Interviewer: The starting design is a 94-residue minibinder against a ribbon-helix-helix domain-containing protein from Pseudomonadota.

Target: MCKLFTDADPALWASHTRSVRLEGVSTSVRLEGFFWGVLEEIGHRDGLGLSQLLSRLSREWVEAGRDPDNFASFLRVCCGRFHALQLAGEVPTQPQESLADLDAEGILARERQRHAASAGGHAEAASCSATR

Starting binder: PTRRELIREYFEEAFKELFLMRYRAARAAGGRRYTADDFMDDLTVEFTKAYNRLRRGASEEEKEFLDDAHDVFDDLFYGDFLDELRALGAAEDQ

Modelled complex:
């Protein structure tokens, strides 16, 4: 098992930087090559180049009121969720298949349900602390 | 021509040769350990700071121009130009 991870192609974690505009402020985003590759695939499935995808995601991140300092973490999580949703049968695995027609609301609801079931040993009230 | 096309022509005329010269100088100082990607990382930080400085206090028209310049920088220097720098570094290492 260790050789499966340690002997992987070093290009997967070679880091690259891109500029991203967040609320009229430009910030540098540095990610490992693995994540840039996944983001490129996500964009290509909907006919978007990487710059167009990053612009769309950054706008959504800002509109959701999220912390700009966490944008790189958000992108890495998007990549992980992309693969996790493929494994769950929610996102198509074939690279030519579009993401545009996915039932986002249903997918999100089922994802939340799966995470709640996975956290069963740590179960808390089904709502935020403000609703106890 | 569009505003983006004018900005692209300006960046190609004014900055491409300068950035090539700066890359070669940084390679001479840093050797094989200083890569094209390191140069682009450094250039990105510099551009980010300049953009943020200029956008503060800019008019709405100036902000639109700066946002177009940001997009042109991305398209021009992260594509073929970065590939050119990578090729120069590889050739020098042989």
């Amino acid at each position: 098992m260790c050789k499966l991870f340690t002997d992987a192609d070093p290009a997967l974690w070679a880091s690259h930087t891109r500029s991203v505009r967040l609320e009229g402020v430009s910030t540098s985003v540095r990610l490992e090559g693995f994540f840039w590759g996944v983001l490129e695939e996500i964009g290509h499935r909907d006919g978007l180049g990487l710059s167009q995808l990053l612009s769309r995601l950054s706008r959504e991140w800002v509109e959701a009121g999220r912390d700009p300092d966490n944008f790189a973490s958000f992108l890495r999580v998007c990549c992980g969720r992309f693969h996790a949703l493929q494994l769950a049968g929610e996102v198509p695995t074939q690279p030519q298949e579009s993401l545009a027609d996915l039932d986002a609301e249903g997918i999100l609801a089922r994802e939340r349900q799966r995470h709640a079931a996975s956290a069963g040993g740590h179960a808390e009230a089904a709502s935020c602390s403000a609703t106890r | 021509p569009t505003r983006r096309e004018l900005i692209r022509e300006y960046f190609e005329e004014a900055f491409k040769e300068l950035f090539l010269m700066r890359y070669r100088a940084a390679r001479a100082a840093g050797g094989r350990r200083y890569t094209a990607d390191d140069f682009m990382d450094d250039l990105t930080v510099e551009f980010t700071k300049a953009y943020n400085r200029l956008r503060r206090g800019a008019s709405e028209e100036e902000k639109e121009f700066l946002d177009d310049a940001h997009d042109v920088f991305d398209d021009l220097f992260y594509g073929d130009f970065l590939d050119e720098l990578r090729a120069l570094g590889a050739a020098e290492d042989q």

How does it sit?

Designer: Its second and third helices lie against the target's strands, with binder aspartates pairing with target Arg21 and Arg30. All structures and binding effects here are computed, not measured.

Interviewer: What happens with Val45Tyr and His70Trp together in the binder?

Designer: Val45 grazes target Ser28, while His70 rests against target Ser19, Val20 and Arg21 and hydrogen-bonds to Ser26. The pair is predicted to weaken binding. No reliable pose emerges, so the cause is unclear.

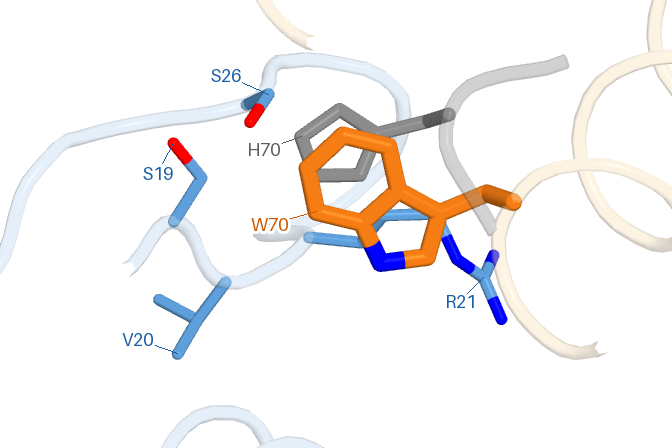
His70Trp beside target Ser19, Val20, Arg21 and Ser26, with the old side chain gray, the new one orange and target residues blue. Each close-up shows one of several predicted models, with close polar atoms joined by dashes; a bond that most other predictions lack is treated as absent in the text.

Interviewer: And Phe77Gln?

Designer: Phe77, on helix 3, has no stable contact with the target. The replacement is predicted to strengthen binding greatly, and this mutant becomes the running best. Gln77 and binder Asp74 both hydrogen-bond to target Ser19, which loses its bond to binder Thr48. Either the new polar contacts or removal of the bulky ring could be responsible.

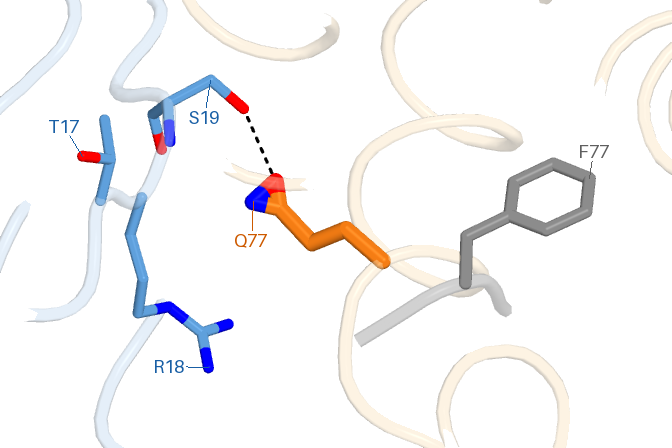
Phe77Gln beside target Thr17, Arg18 and Ser19.

Interviewer: With Gln77 in place, what about Asn52His?

Designer: Asn52, on helix 2, lies against target Ser26 and hydrogen-bonds to its backbone. Histidine is predicted to weaken binding. It keeps both contacts, but binder Thr48 trades its packing against target Ser19 and Thr27 for a hydrogen bond to Ser26, so the ring may disturb the neighboring fit.

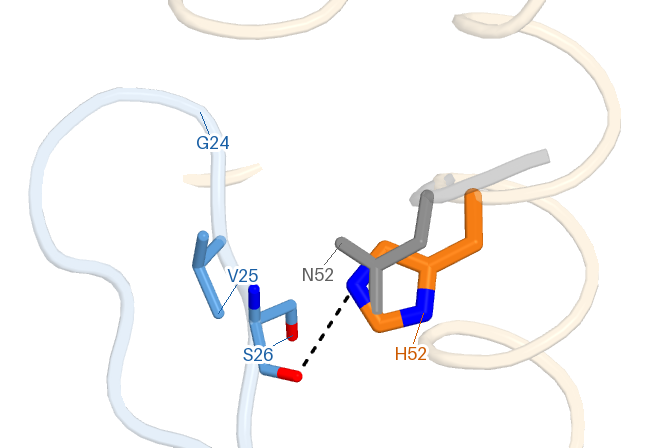
Asn52His beside target Gly24, Val25 and Ser26.

Interviewer: What does Gln77Trp do?

Designer: It removes the glutamine that bonds to target Ser19, and is predicted to weaken binding sharply. Tryptophan finds no lasting contact, and binder Asp74 also loses its bond to Ser19. The resemblance to phenylalanine suggests that large aromatics fit poorly here.

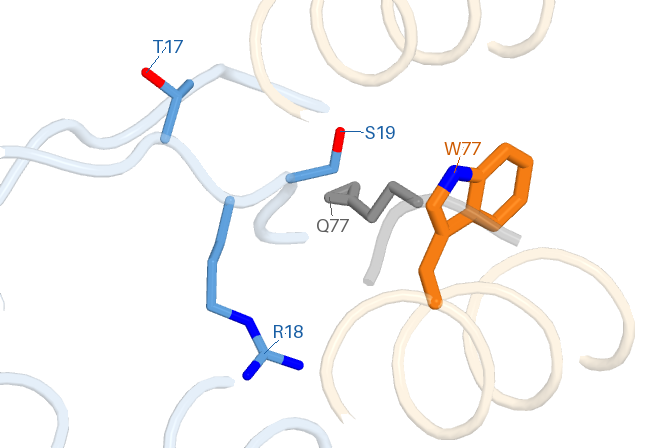
Gln77Trp beside target Thr17, Arg18 and Ser19.

Interviewer: How about Thr44Glu?

Designer: Thr44, on helix 2, nestles against target Thr17, Arg18 and Ser19. Binding is predicted to weaken greatly. There is no trustworthy pose, but a longer, charged side chain plausibly lacks room so close to the strand.

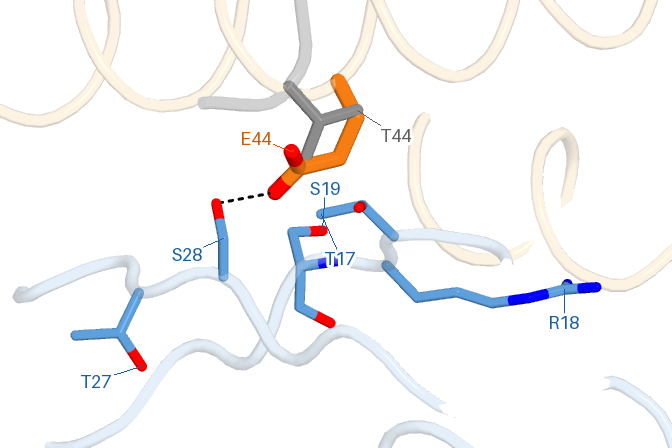
Thr44Glu beside target Thr17 to Ser19, Thr27 and Ser28.

Interviewer: And Thr48His, one turn along?

Designer: Thr48 touches target Ser19, Ser26 and Thr27. Histidine is predicted to weaken binding substantially. It keeps the latter two contacts but reaches target Ser28 instead of Ser19. A flat ring probably suits this spot less well than a compact, branched side chain.

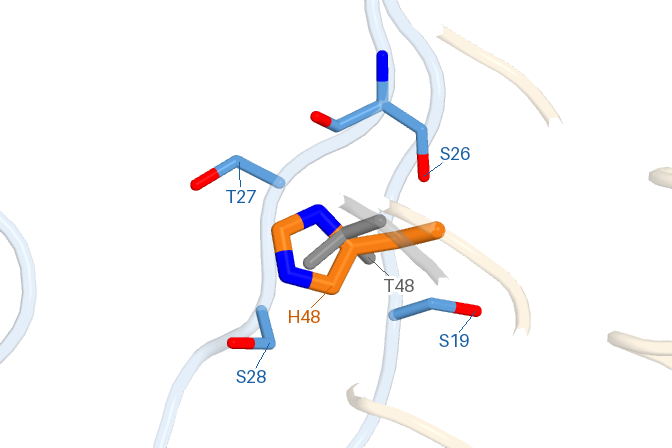
Thr48His beside target Ser19, Ser26, Thr27 and Ser28.

Interviewer: What comes of Asp41Leu?

Designer: Asp41, on helix 2, touches target Thr17, hydrogen-bonds to its backbone and forms a salt bridge with target Arg30. The prediction is much weaker binding. Leucine still touches Thr17, but its hydrocarbon side chain can make neither polar interaction. New contacts from helix 3 to target Ser51 and Leu54 apparently cannot compensate.

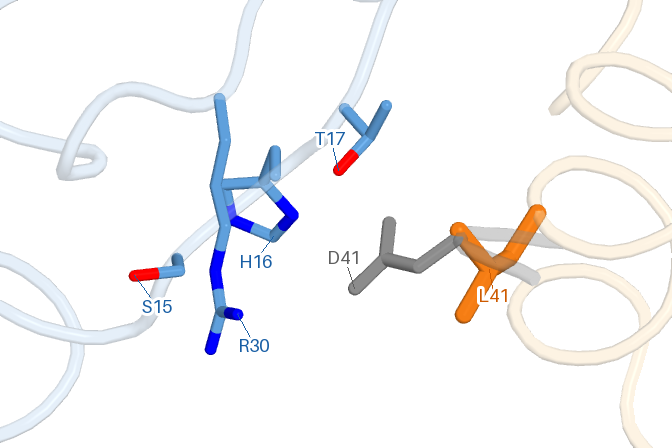
Asp41Leu beside target Ser15, His16, Thr17 and Arg30.

Interviewer: And Asp67Leu, on helix 3?

Designer: Asp67 lies against target Arg21 and forms a salt bridge with it. This replacement is predicted to weaken binding. Leucine preserves the packing without the charge pairing, which likely explains the cost, and binder Tyr51 also loses contact with that arginine.

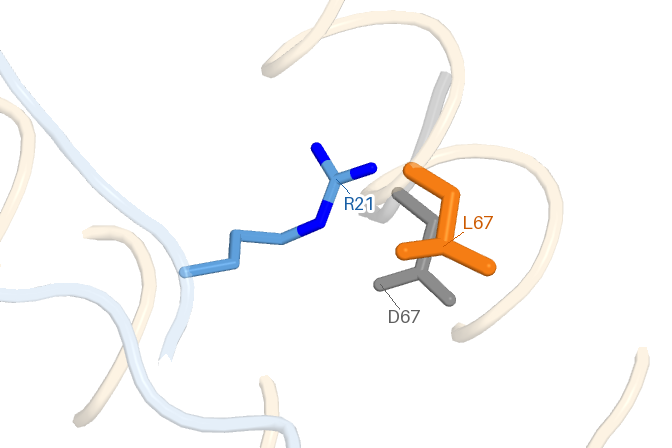
Asp67Leu beside target Arg21.

Interviewer: What about Thr48Asn with Arg55Tyr?

Designer: Thr48 sits against target Ser19, Ser26 and Thr27, and Arg55, further along helix 2, against target Gly24. Together the replacements are predicted to weaken binding greatly. Losing threonine's branched shape may matter, but the pose is uncertain and the two effects cannot be separated.

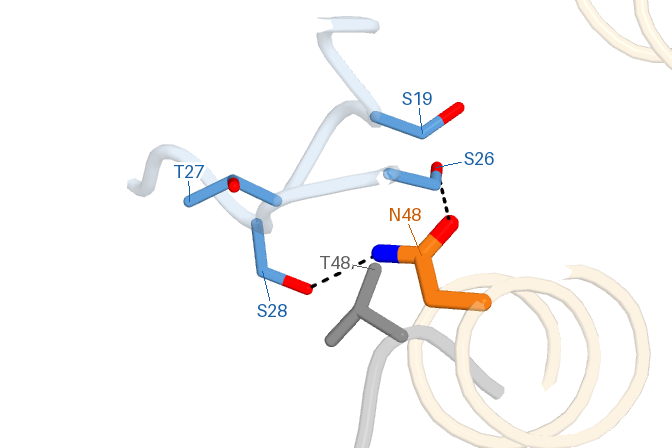
Thr48Asn beside target Ser19, Ser26, Thr27 and Ser28.

Interviewer: And Asp41Gly with Asp71Gly?

Designer: Asp41 engages target Arg30 and the Thr17 backbone, while Asp71, on helix 3, pairs with target Arg21. Predicted binding weakens steeply. Gly41 only brushes Thr17, and Gly71 holds no contact. Two lost salt bridges are a likely cause, and glycine may also loosen the helices.

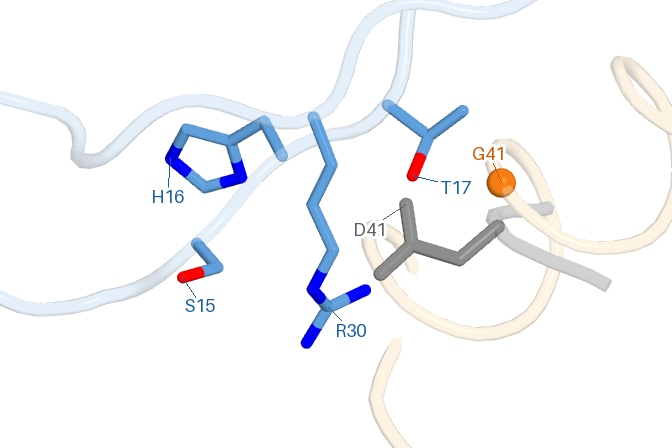
Asp41Gly beside target Ser15, His16, Thr17 and Arg30.

Interviewer: How does Thr48Val with Tyr78Asp fare?

Designer: Thr48 meets target Ser19, Ser26 and Thr27. Tyr78, on helix 3, leans on target Arg18 and hydrogen-bonds to the Thr17 backbone. The pair is predicted to strengthen binding, so both join Gln77 in the running best. Valine, shaped much like threonine, keeps the same three contacts. Asp78 forms a salt bridge with Arg18 and hydrogen-bonds to the side chain and backbone of target Ser51. That network is a plausible source of the gain, though valine may contribute too.

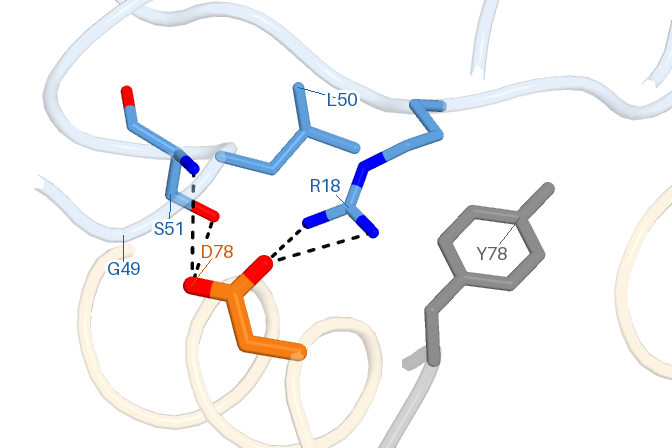
Tyr78Asp beside target Arg18, Gly49, Leu50 and Ser51, with the old binder laid onto the new pose.

Interviewer: From there, what does Gln77Leu do?

Designer: Gln77 now touches target Arg18, bonds to it through the binder backbone, and hydrogen-bonds to target Ser19. Predicted binding is essentially unchanged, so glutamine stays. Leucine keeps only the packing against Arg18. This suggests that avoiding an aromatic ring matters more here than the hydrogen bonds do.

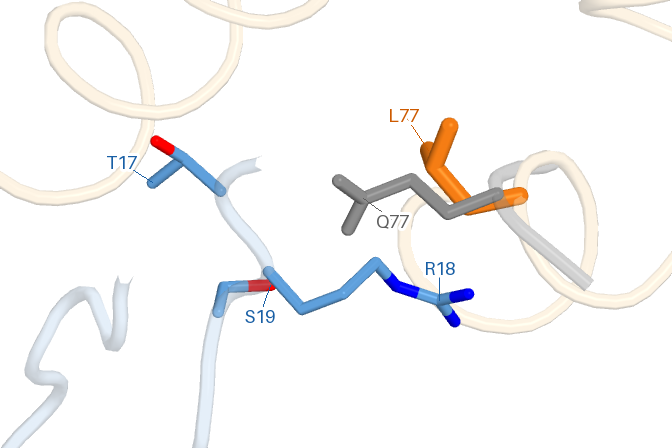
Gln77Leu beside target Thr17, Arg18 and Ser19.

Interviewer: And Val48Ile?

Designer: Val48 contacts target Ser19, Ser26 and Thr27. Isoleucine is predicted to leave binding about the same, and valine is retained. The larger side chain also reaches target Ser28, while binder Gln77 loses its bond to Ser19. An extra carbon seems tolerable when the branch next to the backbone is preserved.

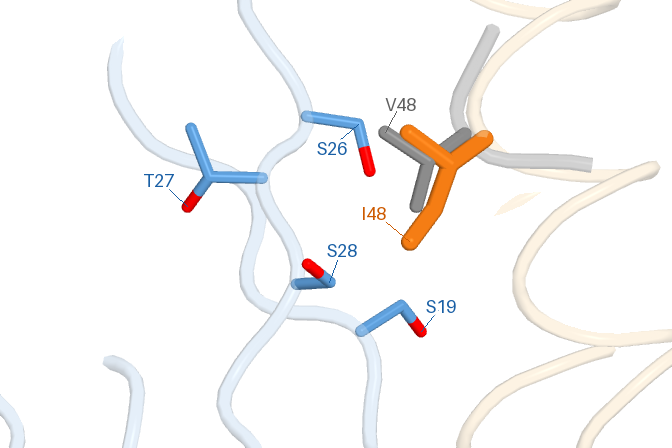
Val48Ile beside target Ser19, Ser26, Thr27 and Ser28.

Interviewer: What about Asp75Glu?

Designer: Asp75, on helix 3, makes no consistent contact with the target. Glutamate is predicted to strengthen binding and enters the running best. It just reaches target Ser51, and binder His70 gains packing against target Ser26, while binder Asp74 and Gln77 each lose a hydrogen bond. These shifts do not clearly explain the gain.

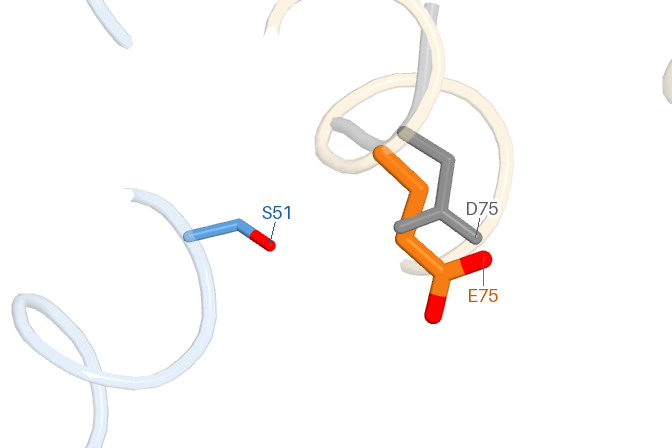
Asp75Glu beside target Ser51.

Interviewer: And Asn52Arg with Asp71Gln?

Designer: Asn52 touches target Ser26 and bonds to its backbone, and Asp71 pairs with target Arg21. The combination is predicted to weaken binding severely. Arginine keeps the Ser26 contacts, but neutral Gln71 loses the salt bridge, and binder Tyr51 and His70 lose some packing. The missing charge is a reasonable suspect, although arginine's bulk could also be at fault.

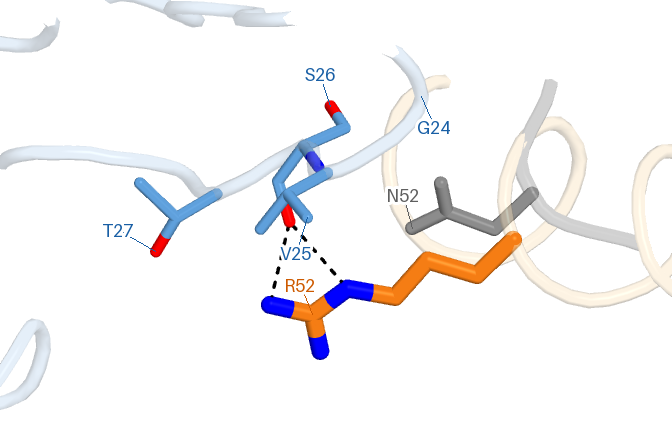
Asn52Arg beside target Gly24 to Thr27.

Interviewer: What happens with Arg55Thr?

Designer: Arg55 rests on target Gly24. Predicted binding holds about level, and the running best keeps arginine. Threonine makes no persistent contact, so that touch probably contributes little.

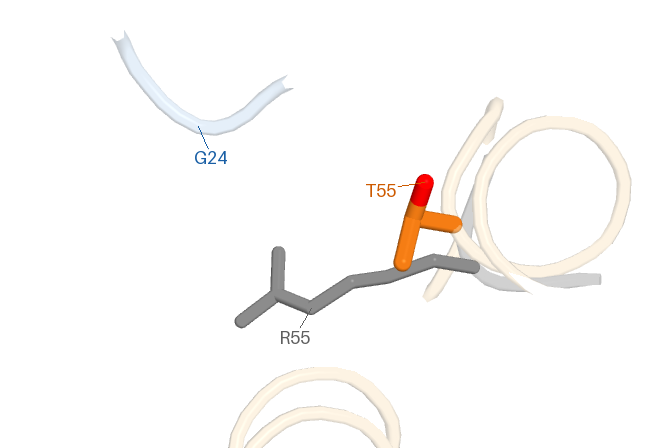
Arg55Thr beside target Gly24.

Interviewer: Which mutant ranks highest overall?

Designer: The one carrying Thr48Val, Asp75Glu, Phe77Gln and Tyr78Asp. Together they are predicted to strengthen binding greatly over the start, and the interface is modelled with confidence.

Its sequence: PTRRELIREYFEEAFKELFLMRYRAARAAGGRRYTADDFMDDLTVEFVKAYNRLRRGASEEEKEFLDDAHDVFDELQDGDFLDELRALGAAEDQ

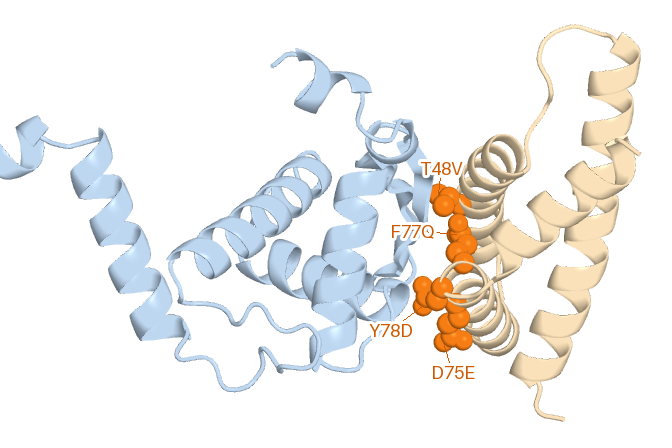
The whole final complex, with the target pale blue, the binder pale orange and side chains that differ from the start as orange spheres.

Interviewer: So what does this target want from a binder?

Designer: The predictions favor acidic side chains facing its arginines: binder Asp41 for target Arg30, Asp67 and Asp71 for target Arg21, and Asp78 for target Arg18. Single replacements support positions 41 and 67, whereas the evidence for 71 and 78 comes from pairs.

Against the strands, they favor compact, branched binder residues: threonine at 44 and valine or isoleucine at 48. Binder Tyr51, Asn52 and His70 surround target Ser26. Glutamine or leucine serves at 77, glutamate is preferred to aspartate at 75, and 55 accepts arginine or threonine. They disfavor removing the salt-bridging acids, putting glutamate at 44 or histidine at 48 or 52, and placing a large aromatic at 77.